# Edits to a helical minibinder against an S4 domain protein

The starting design is a 64-residue helical minibinder, modelled against a loop and the following helix of an RNA-binding S4 domain-containing protein from Actinomycetes.

Target sequence: MSESVRVDAWLWAVRVYKTRSAATTACRAGHVRIGGDKAKAAQPVRIGDEVRIRIAGFDRILIVRQLLVKRVGAPLAALAAE

Starting design: SEEDEEDFEDYFKYEYLFAKNMGISAKELIELFKKSDDEEDKRILALFEEAVKSGNFEEFLKRR

Computed backbone of the complex, before any changes:
């Protein structure tokens, strides 16, 4: 699907997690939610989707602005996930 | 981490293409890396600067 990316890959690409493995583990542990539901690691996200992430006891809410399949530097990551 | 060498080439090429689509030039992108406090960004910039010393990066910038 050219218009979607796995949520675990996207979270790694926008630097929420340092590795793909950490992002996958976080999804499986229930720390990532889409639409109020626990996100499966392979669950696709599309531009405009809202991703909620529980890290260190607080939630981050990110809107998907760019579909990245590879990790980018912090400046571009900030533009891809608001 | 485990993608250091492979990621340098793919990382910068991929990021460059997305930056260009957003109207950010290669030179602007490098300046953003220079201002970044992120340790991963600093490491990638250092590798990129080594590539410039070898002459390969200058050819890349000429295209922009």
């Amino acid at each position: 699907m050219s218009e979607s990316v796995r949520v675990d890959a996207w979270l790694w690409a926008v630097r929420v997690y340092k590795t793909r493995s950490a992002a996958t583990t976080a999804c499986r542990a229930g720390h990532v939610r889409i639409g109020g539901d626990k996100a499966k690691a392979a669950q696709p996200v599309r531009i405009g989707d809202e991703v909620r992430i529980r890290i260190a006891g607080f939630d981050r809410i990110l809107i998907v602005r760019q579909l990245l399949v590879k990790r980018v530097g912090a400046p571009l990551a900030a533009l891809a996930a608001e | 981490s485990e993608e250091d060498e492979e990621d340098f080439e793919d990382y910068f090429k991929y990021e460059y293409l997305f930056a260009k689509n957003m109207g950010i030039s290669a030179k602007e992108l490098i300046e953003l890396f220079k201002k970044s406090d992120d340790e991963e960004d600093k490491r990638i910039l250092a590798l990129f600067e080594e590539a410039v010393k070898s002459g390969n990066f200058e050819e890349f910038l000429k295209r922009r």

The binder's first helix lies along target residues Leu68 to Leu79, and its second meets target Gly73 and Pro75. Binder Asp38, Glu40 and Asp41 form salt bridges with target Arg15. All structures and binding effects described here are computed, not measured. Each trial edits the binder that is best so far, called the template.

## Trial 1: Glu15Lys and Leu32Met

Glu15, in the first helix, rests against target Val72 and Leu76 and hydrogen-bonds to the Gly73 backbone. Leu32, in the second, touches target Pro75. Computed binding goes down sharply, and no reliable pose emerges. Lysine may fail because its side chain cannot accept a hydrogen bond, though methionine could contribute.

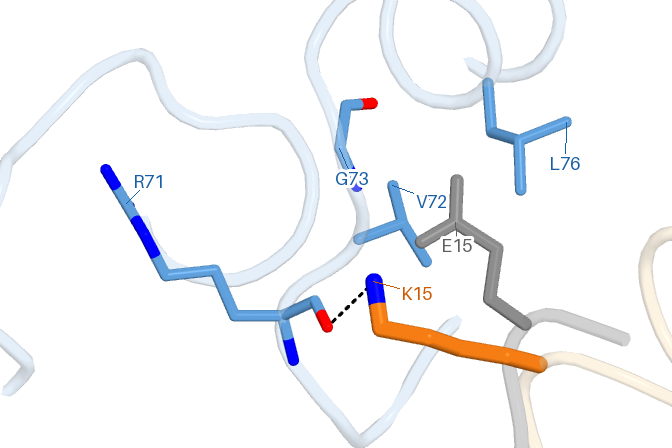
Glu15Lys near target Val72, Gly73 and Leu76, with the old side chain gray, the new one orange and target residues blue. Here and below, any dashes link polar atoms that lie close in one sampled model; the text follows the consensus of the predictions, so the two can differ.

## Trial 2: Phe33His and Asp41Gln

Phe33, in the second helix, touches target Gly73. Asp41, in the third, meets target Arg15 and Gly73 and hydrogen-bonds to the Ala74 backbone. The pair is predicted to impair binding and leaves the pose uncertain, possibly because that backbone bond is disturbed.

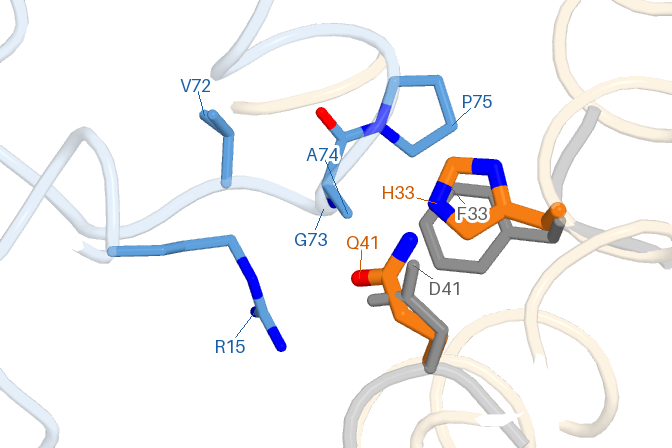
Phe33His and Asp41Gln beside target Arg15, Gly73 and Ala74.

## Trial 3: Lys20Val

Lys20 sits in the first helix without lasting target contact. The variant scores below the template and has no dependable placement. Contacts do not explain this, but valine's low helix propensity might.

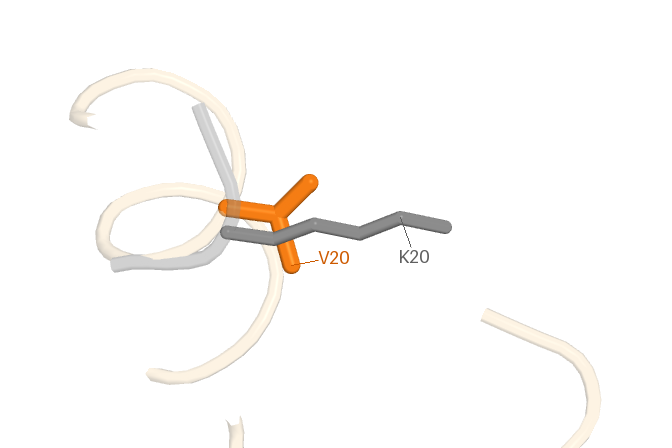
Lys20Val, with no target residue close enough to draw.

## Trial 4: Tyr11Lys and Tyr14Asp

In the first helix, Tyr11 grazes target Arg71, while Tyr14 covers target Leu68, Val69, Lys70 and Val72 and hydrogen-bonds to the Val69 backbone. Together the edits are predicted to be harmful, with no clear docking. Aspartate probably cannot replace the broad ring at position 14, although the lysine may matter too.

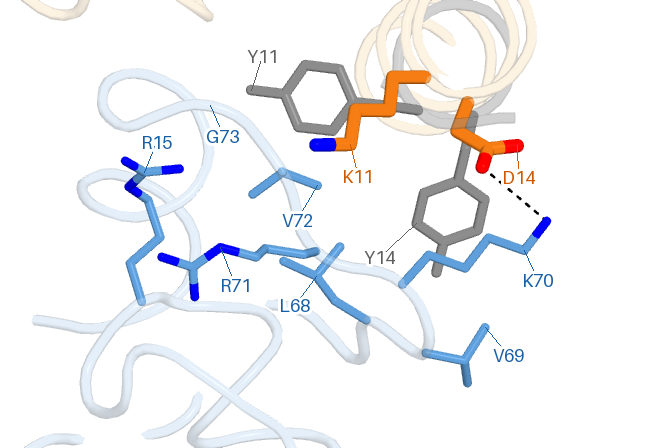
Tyr11Lys and Tyr14Asp along target Leu68 to Gly73.

## Trial 5: Tyr11Phe and Ala19Ser

Both first-helix residues make only glancing contact, Tyr11 with target Arg71 and Ala19 with target Leu76. Computed binding goes down, and the pose is unresolved. A polar serine may suit the leucine poorly, but this trial cannot separate that from losing the tyrosine hydroxyl.

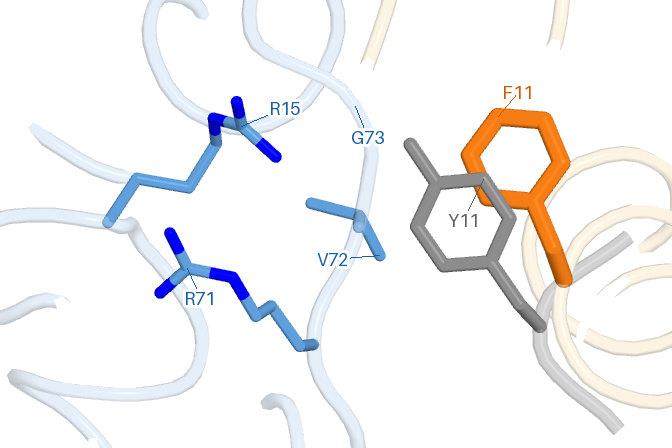
Tyr11Phe near target Arg71, Val72 and Gly73.

## Trial 6: Phe18Val

Phe18, in the first helix, leans on target Leu68. The edit is predicted to improve binding and enters the template. Val18 touches both Leu68 and Leu76 of the target, suggesting that a compact nonpolar group fits better between them.

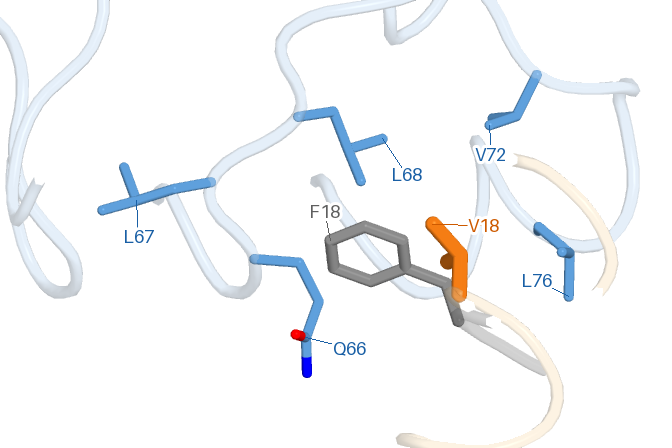
Phe18Val among target Leu68, Val72 and Leu76.

## Trial 7: Glu15Phe

Glu15 still bonds to the target's Gly73 backbone beside Val72 and Leu76. The variant scores far below the template and cannot be placed reliably. A bulky ring likely crowds this spot while leaving the backbone without a polar partner.

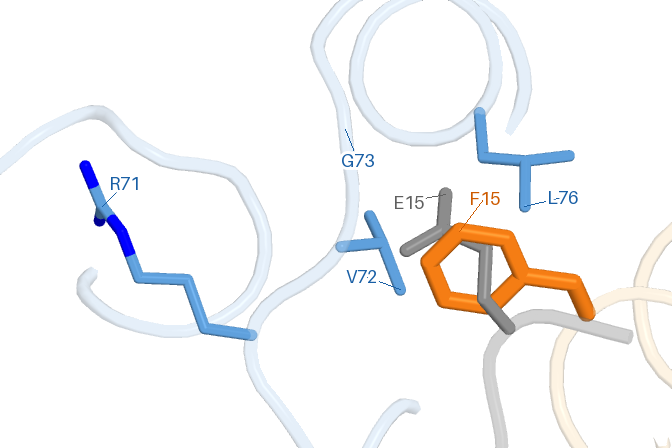
Glu15Phe facing target Val72, Gly73 and Leu76.

## Trial 8: Tyr11Trp and Tyr14Ile

Tyr11 brushes target Arg71, and Tyr14 spreads over the target loop around Val69. These edits are predicted to be very harmful, yielding no trustworthy pose. Position 14 may need a flat ring, or tryptophan may be too large at 11.

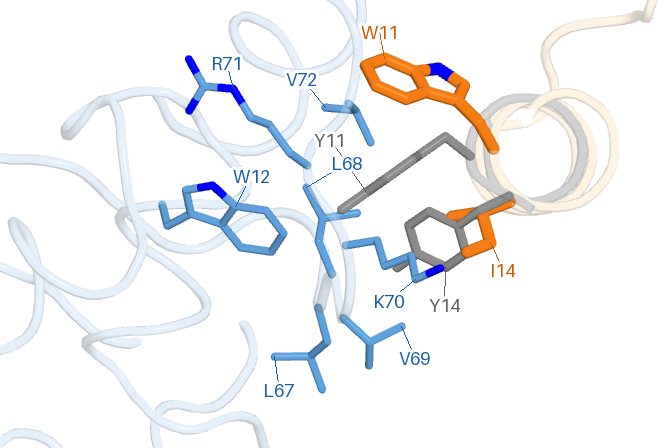
Tyr11Trp and Tyr14Ile near target Trp12 and Leu67 to Val72.

## Trial 9: Glu15Asp and Asp38Phe

Glu15 contacts target Val72, Gly73 and Leu76, while Asp38, in a binder loop, pairs with target Arg15. Computed binding is about unchanged, and the template stays. Asp15 keeps the Gly73 bond and Leu76 contact, and Phe38 rests on target Ala74.

Elsewhere, binder Phe33 gains target Leu76, binder Ser36 replaces Leu32 against target Pro75, and binder Glu40 loses its salt bridge to target Arg71. The gains and losses may cancel.

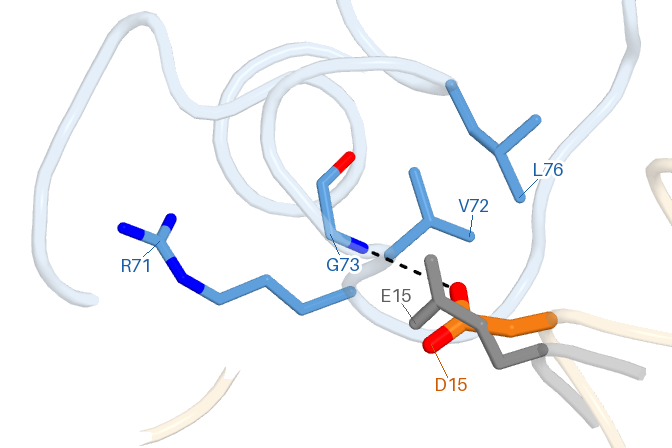
Glu15Asp beside target Val72, Gly73 and Leu76.

## Trial 10: Tyr14Trp and Glu15Asn

Tyr14 and Glu15 hydrogen-bond to the target backbone at Val69 and Gly73, respectively. Computed binding goes up, and both edits are carried forward.

Trp14 covers target Val69, Lys70 and Val72, giving up Leu68 and moving the backbone bond to Lys70. Asn15 keeps the glutamate's contacts. Binder Tyr11 and Val18 now reach target Val72, with Tyr11 also bonding to its backbone. The helix seems to sit more snugly on the loop, though neither edit can be credited alone.

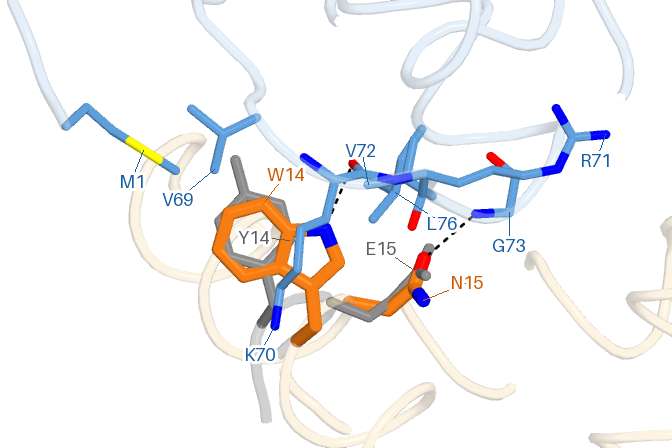
Tyr14Trp and Glu15Asn along target Val69 to Gly73 and Leu76.

## Trial 11: Tyr11Phe

Tyr11 now lies against target Val72 and hydrogen-bonds to the Val72 and Gly73 backbone. Removing its hydroxyl is predicted to be harmless but brings no gain, so tyrosine stays. Phe11 still touches Val72, and the lost bonds appear dispensable.

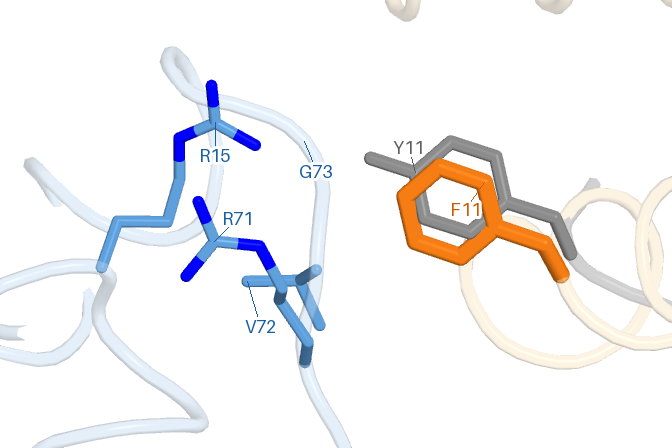
Tyr11Phe beside target Arg71, Val72 and Gly73.

## Trial 12: Asp41Gln

Asp41 touches target Gly73 and bonds to the Ala74 backbone. This single edit is predicted to impair binding severely, leaving no credible pose. Ala74 begins a target helix, where exposed backbone NH groups plausibly favor a short, negatively charged partner over a longer, neutral one.

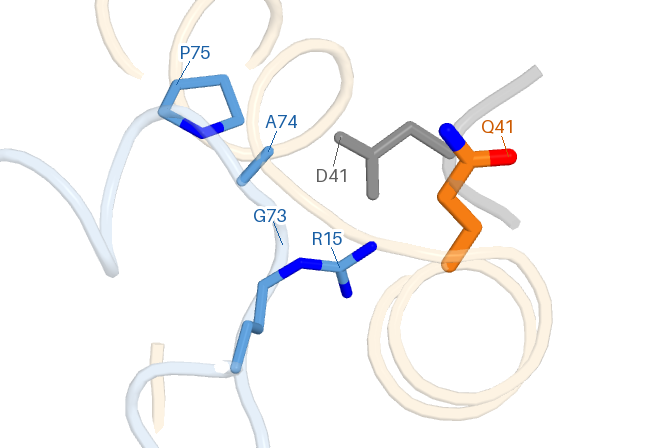
Asp41Gln laid onto the earlier design's pose, near target Arg15, Gly73 and Ala74.

## Trial 13: Leu32Phe and Asp41Asn

Leu32 meets target Pro75, and Asp41 holds the adjacent Ala74 backbone. The pair scores below the template. Phe32 still touches Pro75, but Asn41 makes no stable contact, and binder Phe33, Ser36 and Asp38 lose target Gly73, Pro75 and Arg15, respectively. Since asparagine matches aspartate in size, charge may matter at 41, though the larger Phe32 could also shift this region.

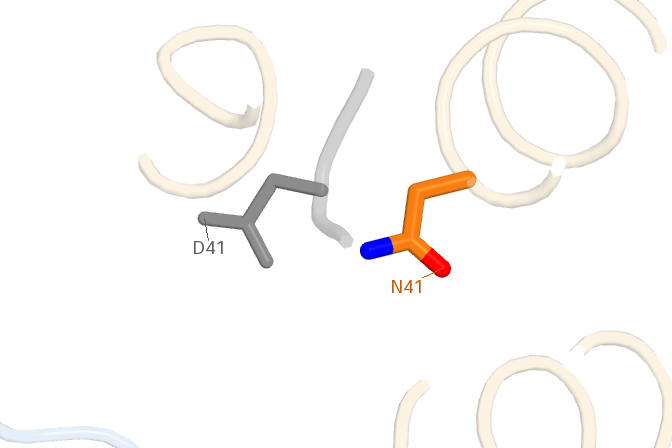
Asp41Asn with the old binder laid onto the new pose and no target residue near enough to draw.

## Trial 14: Leu32Tyr and Phe33Leu

Leu32 sits against target Pro75 and Phe33 against target Gly73. Computed binding goes down. Both new residues touch Pro75, which binder Ser36 leaves, and binder Tyr11 loses its bond to target Val72. Leucine may cover the glycine less well than a ring, or tyrosine may crowd the proline.

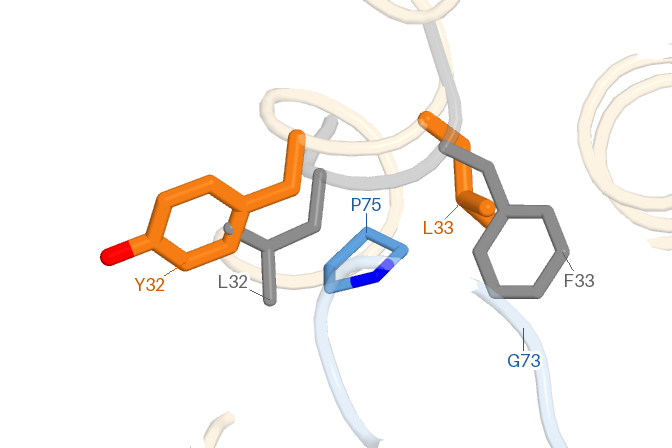
Leu32Tyr and Phe33Leu by target Gly73 and Pro75.

## Trial 15: Glu2Pro

Glu2, in the binder's N-terminal loop, has no persistent target contact. Proline is predicted to be helpful and joins the template. It makes no steady contact either, so the interface offers no explanation, though it might stabilize the start of the first helix.

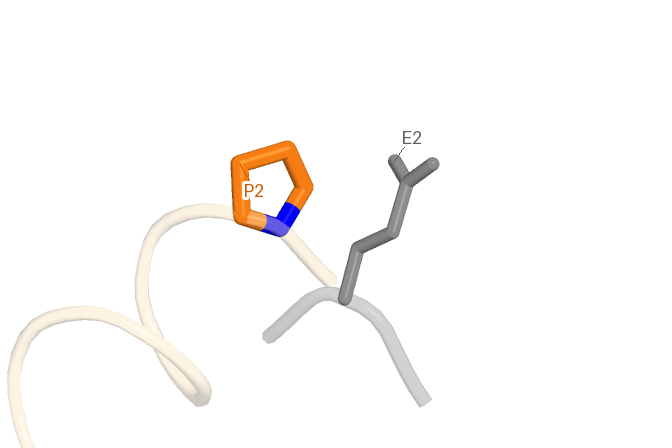
Glu2Pro, with no target residue in drawing range.

## Trial 16: Asp38Val and Phe57Val

Asp38 forms a salt bridge with target Arg15, while Phe57, in the fourth helix, has no regular target partner. The variant scores above the template and replaces it. Val38 packs against Arg15, and Val57 stays out of contact. The salt bridge appears replaceable, but either edit could supply the gain.

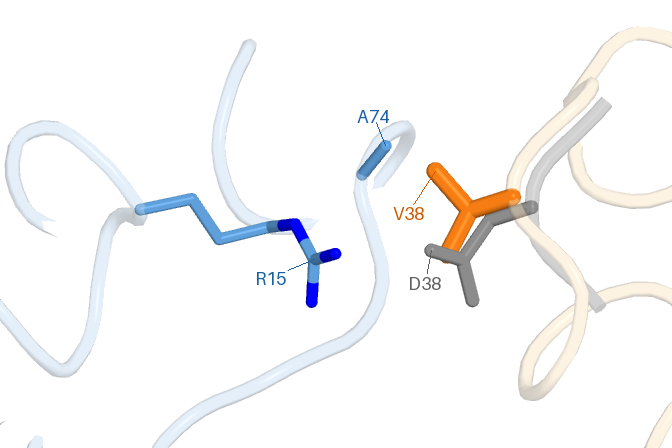
Asp38Val next to target Arg15 and Ala74.

## Trial 17: Tyr16Phe and Leu47Val

Neither Tyr16, in the first helix, nor Leu47, in the third, consistently touches the target. The edits are predicted to impair binding. Their replacements also stay off the interface, so the cost may lie in the binder's own packing.

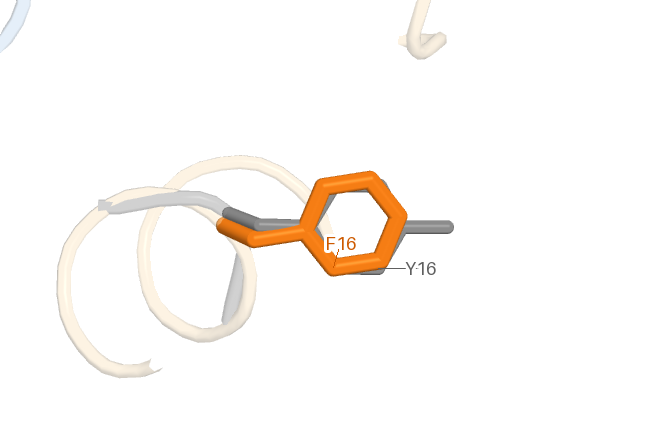
Tyr16Phe, with no target residue close enough to show.

## Trial 18: Asn15Leu

Asn15 nestles by target Val72 and Leu76, bonded to the Gly73 backbone. Computed binding goes down steeply, with no settled pose. Leucine is similar in size but its side chain cannot hydrogen-bond, which suggests this position needs a polar group.

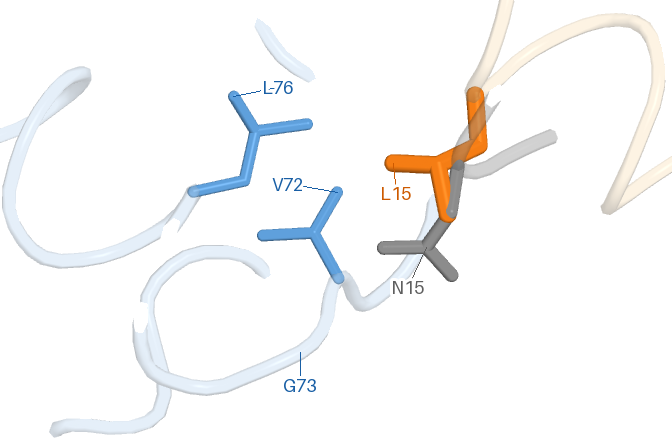
Asn15Leu facing target Val72, Gly73 and Leu76.

## Trial 19: Asn15Thr and Ser36Arg

Asn15 contacts target Val72, Gly73 and Leu76, and Ser36, in a binder loop, touches target Pro75. The pair scores far below the template. Thr15 keeps the Gly73 bond but loses the packing around it, while Arg36 lies on target Ala74 and Pro75.

Binder Tyr11 trades its Gly73 bond for contact with target Arg71 and Gly73, and binder Phe33 and Asp41 lose target Leu76 and Gly73, respectively. A hydrogen bond alone may not suffice at 15, or the bulky arginine may displace the binder.

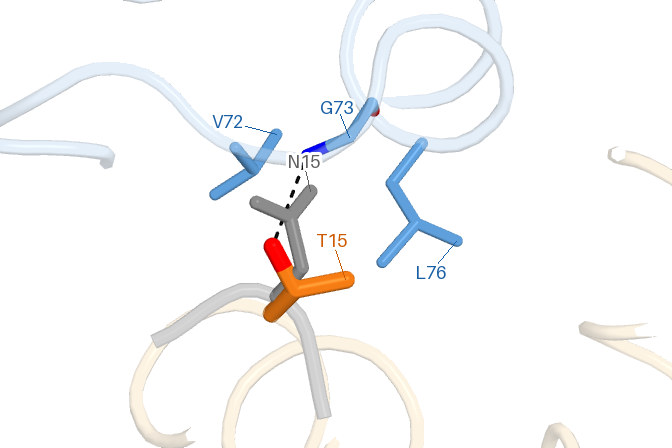
Asn15Thr near target Val72, Gly73 and Leu76.

## The final design and what the target wants

The best design comes from trial 16 and scores far above the start, with a confidently predicted interface. It carries Glu2Pro, Tyr14Trp, Glu15Asn, Phe18Val, Asp38Val and Phe57Val.

Final design: SPEDEEDFEDYFKWNYLVAKNMGISAKELIELFKKSDVEEDKRILALFEEAVKSGNVEEFLKRR

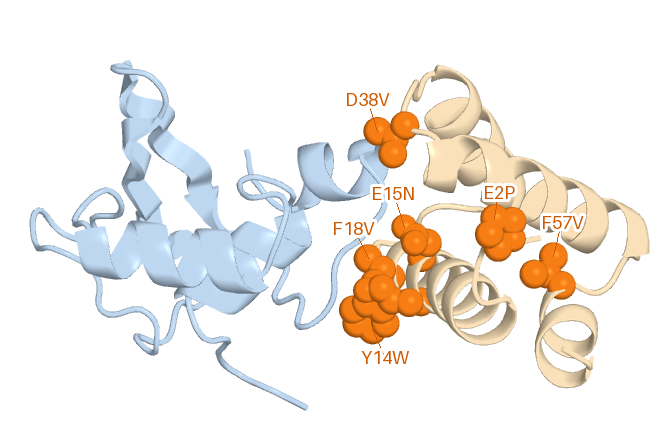
The whole final complex, with the target pale blue, the binder pale orange and side chains that differ from the start as orange spheres.

The predictions favor hydrogen bonds to the target's exposed backbone, surrounded by nonpolar packing. Binder position 15 suits an amide or carboxylate facing target Gly73, with asparagine in the best design. Position 41 favors aspartate against target Ala74.

Around these, the models favor aromatic rings at binder positions 11 and 14 over the target loop, valine at 18 between target Leu68 and Leu76, and phenylalanine at 33 across target Gly73, Pro75 and Leu76. Binder Ala19 and Leu29 also touch target Leu76, Met22 reaches target Gln66 and Leu79, and Ser36 meets target Pro75. Binder Glu40 keeps a salt bridge to target Arg15, while position 38 can be nonpolar.

The predictions argue most clearly against phenylalanine or leucine at 15, glutamine at 41 and, less strongly, valine at 20. Removing the rings at 14 or 33, enlarging 32 or 36, and placing lysine or threonine at 15 also look unfavorable, though that evidence comes only from paired edits.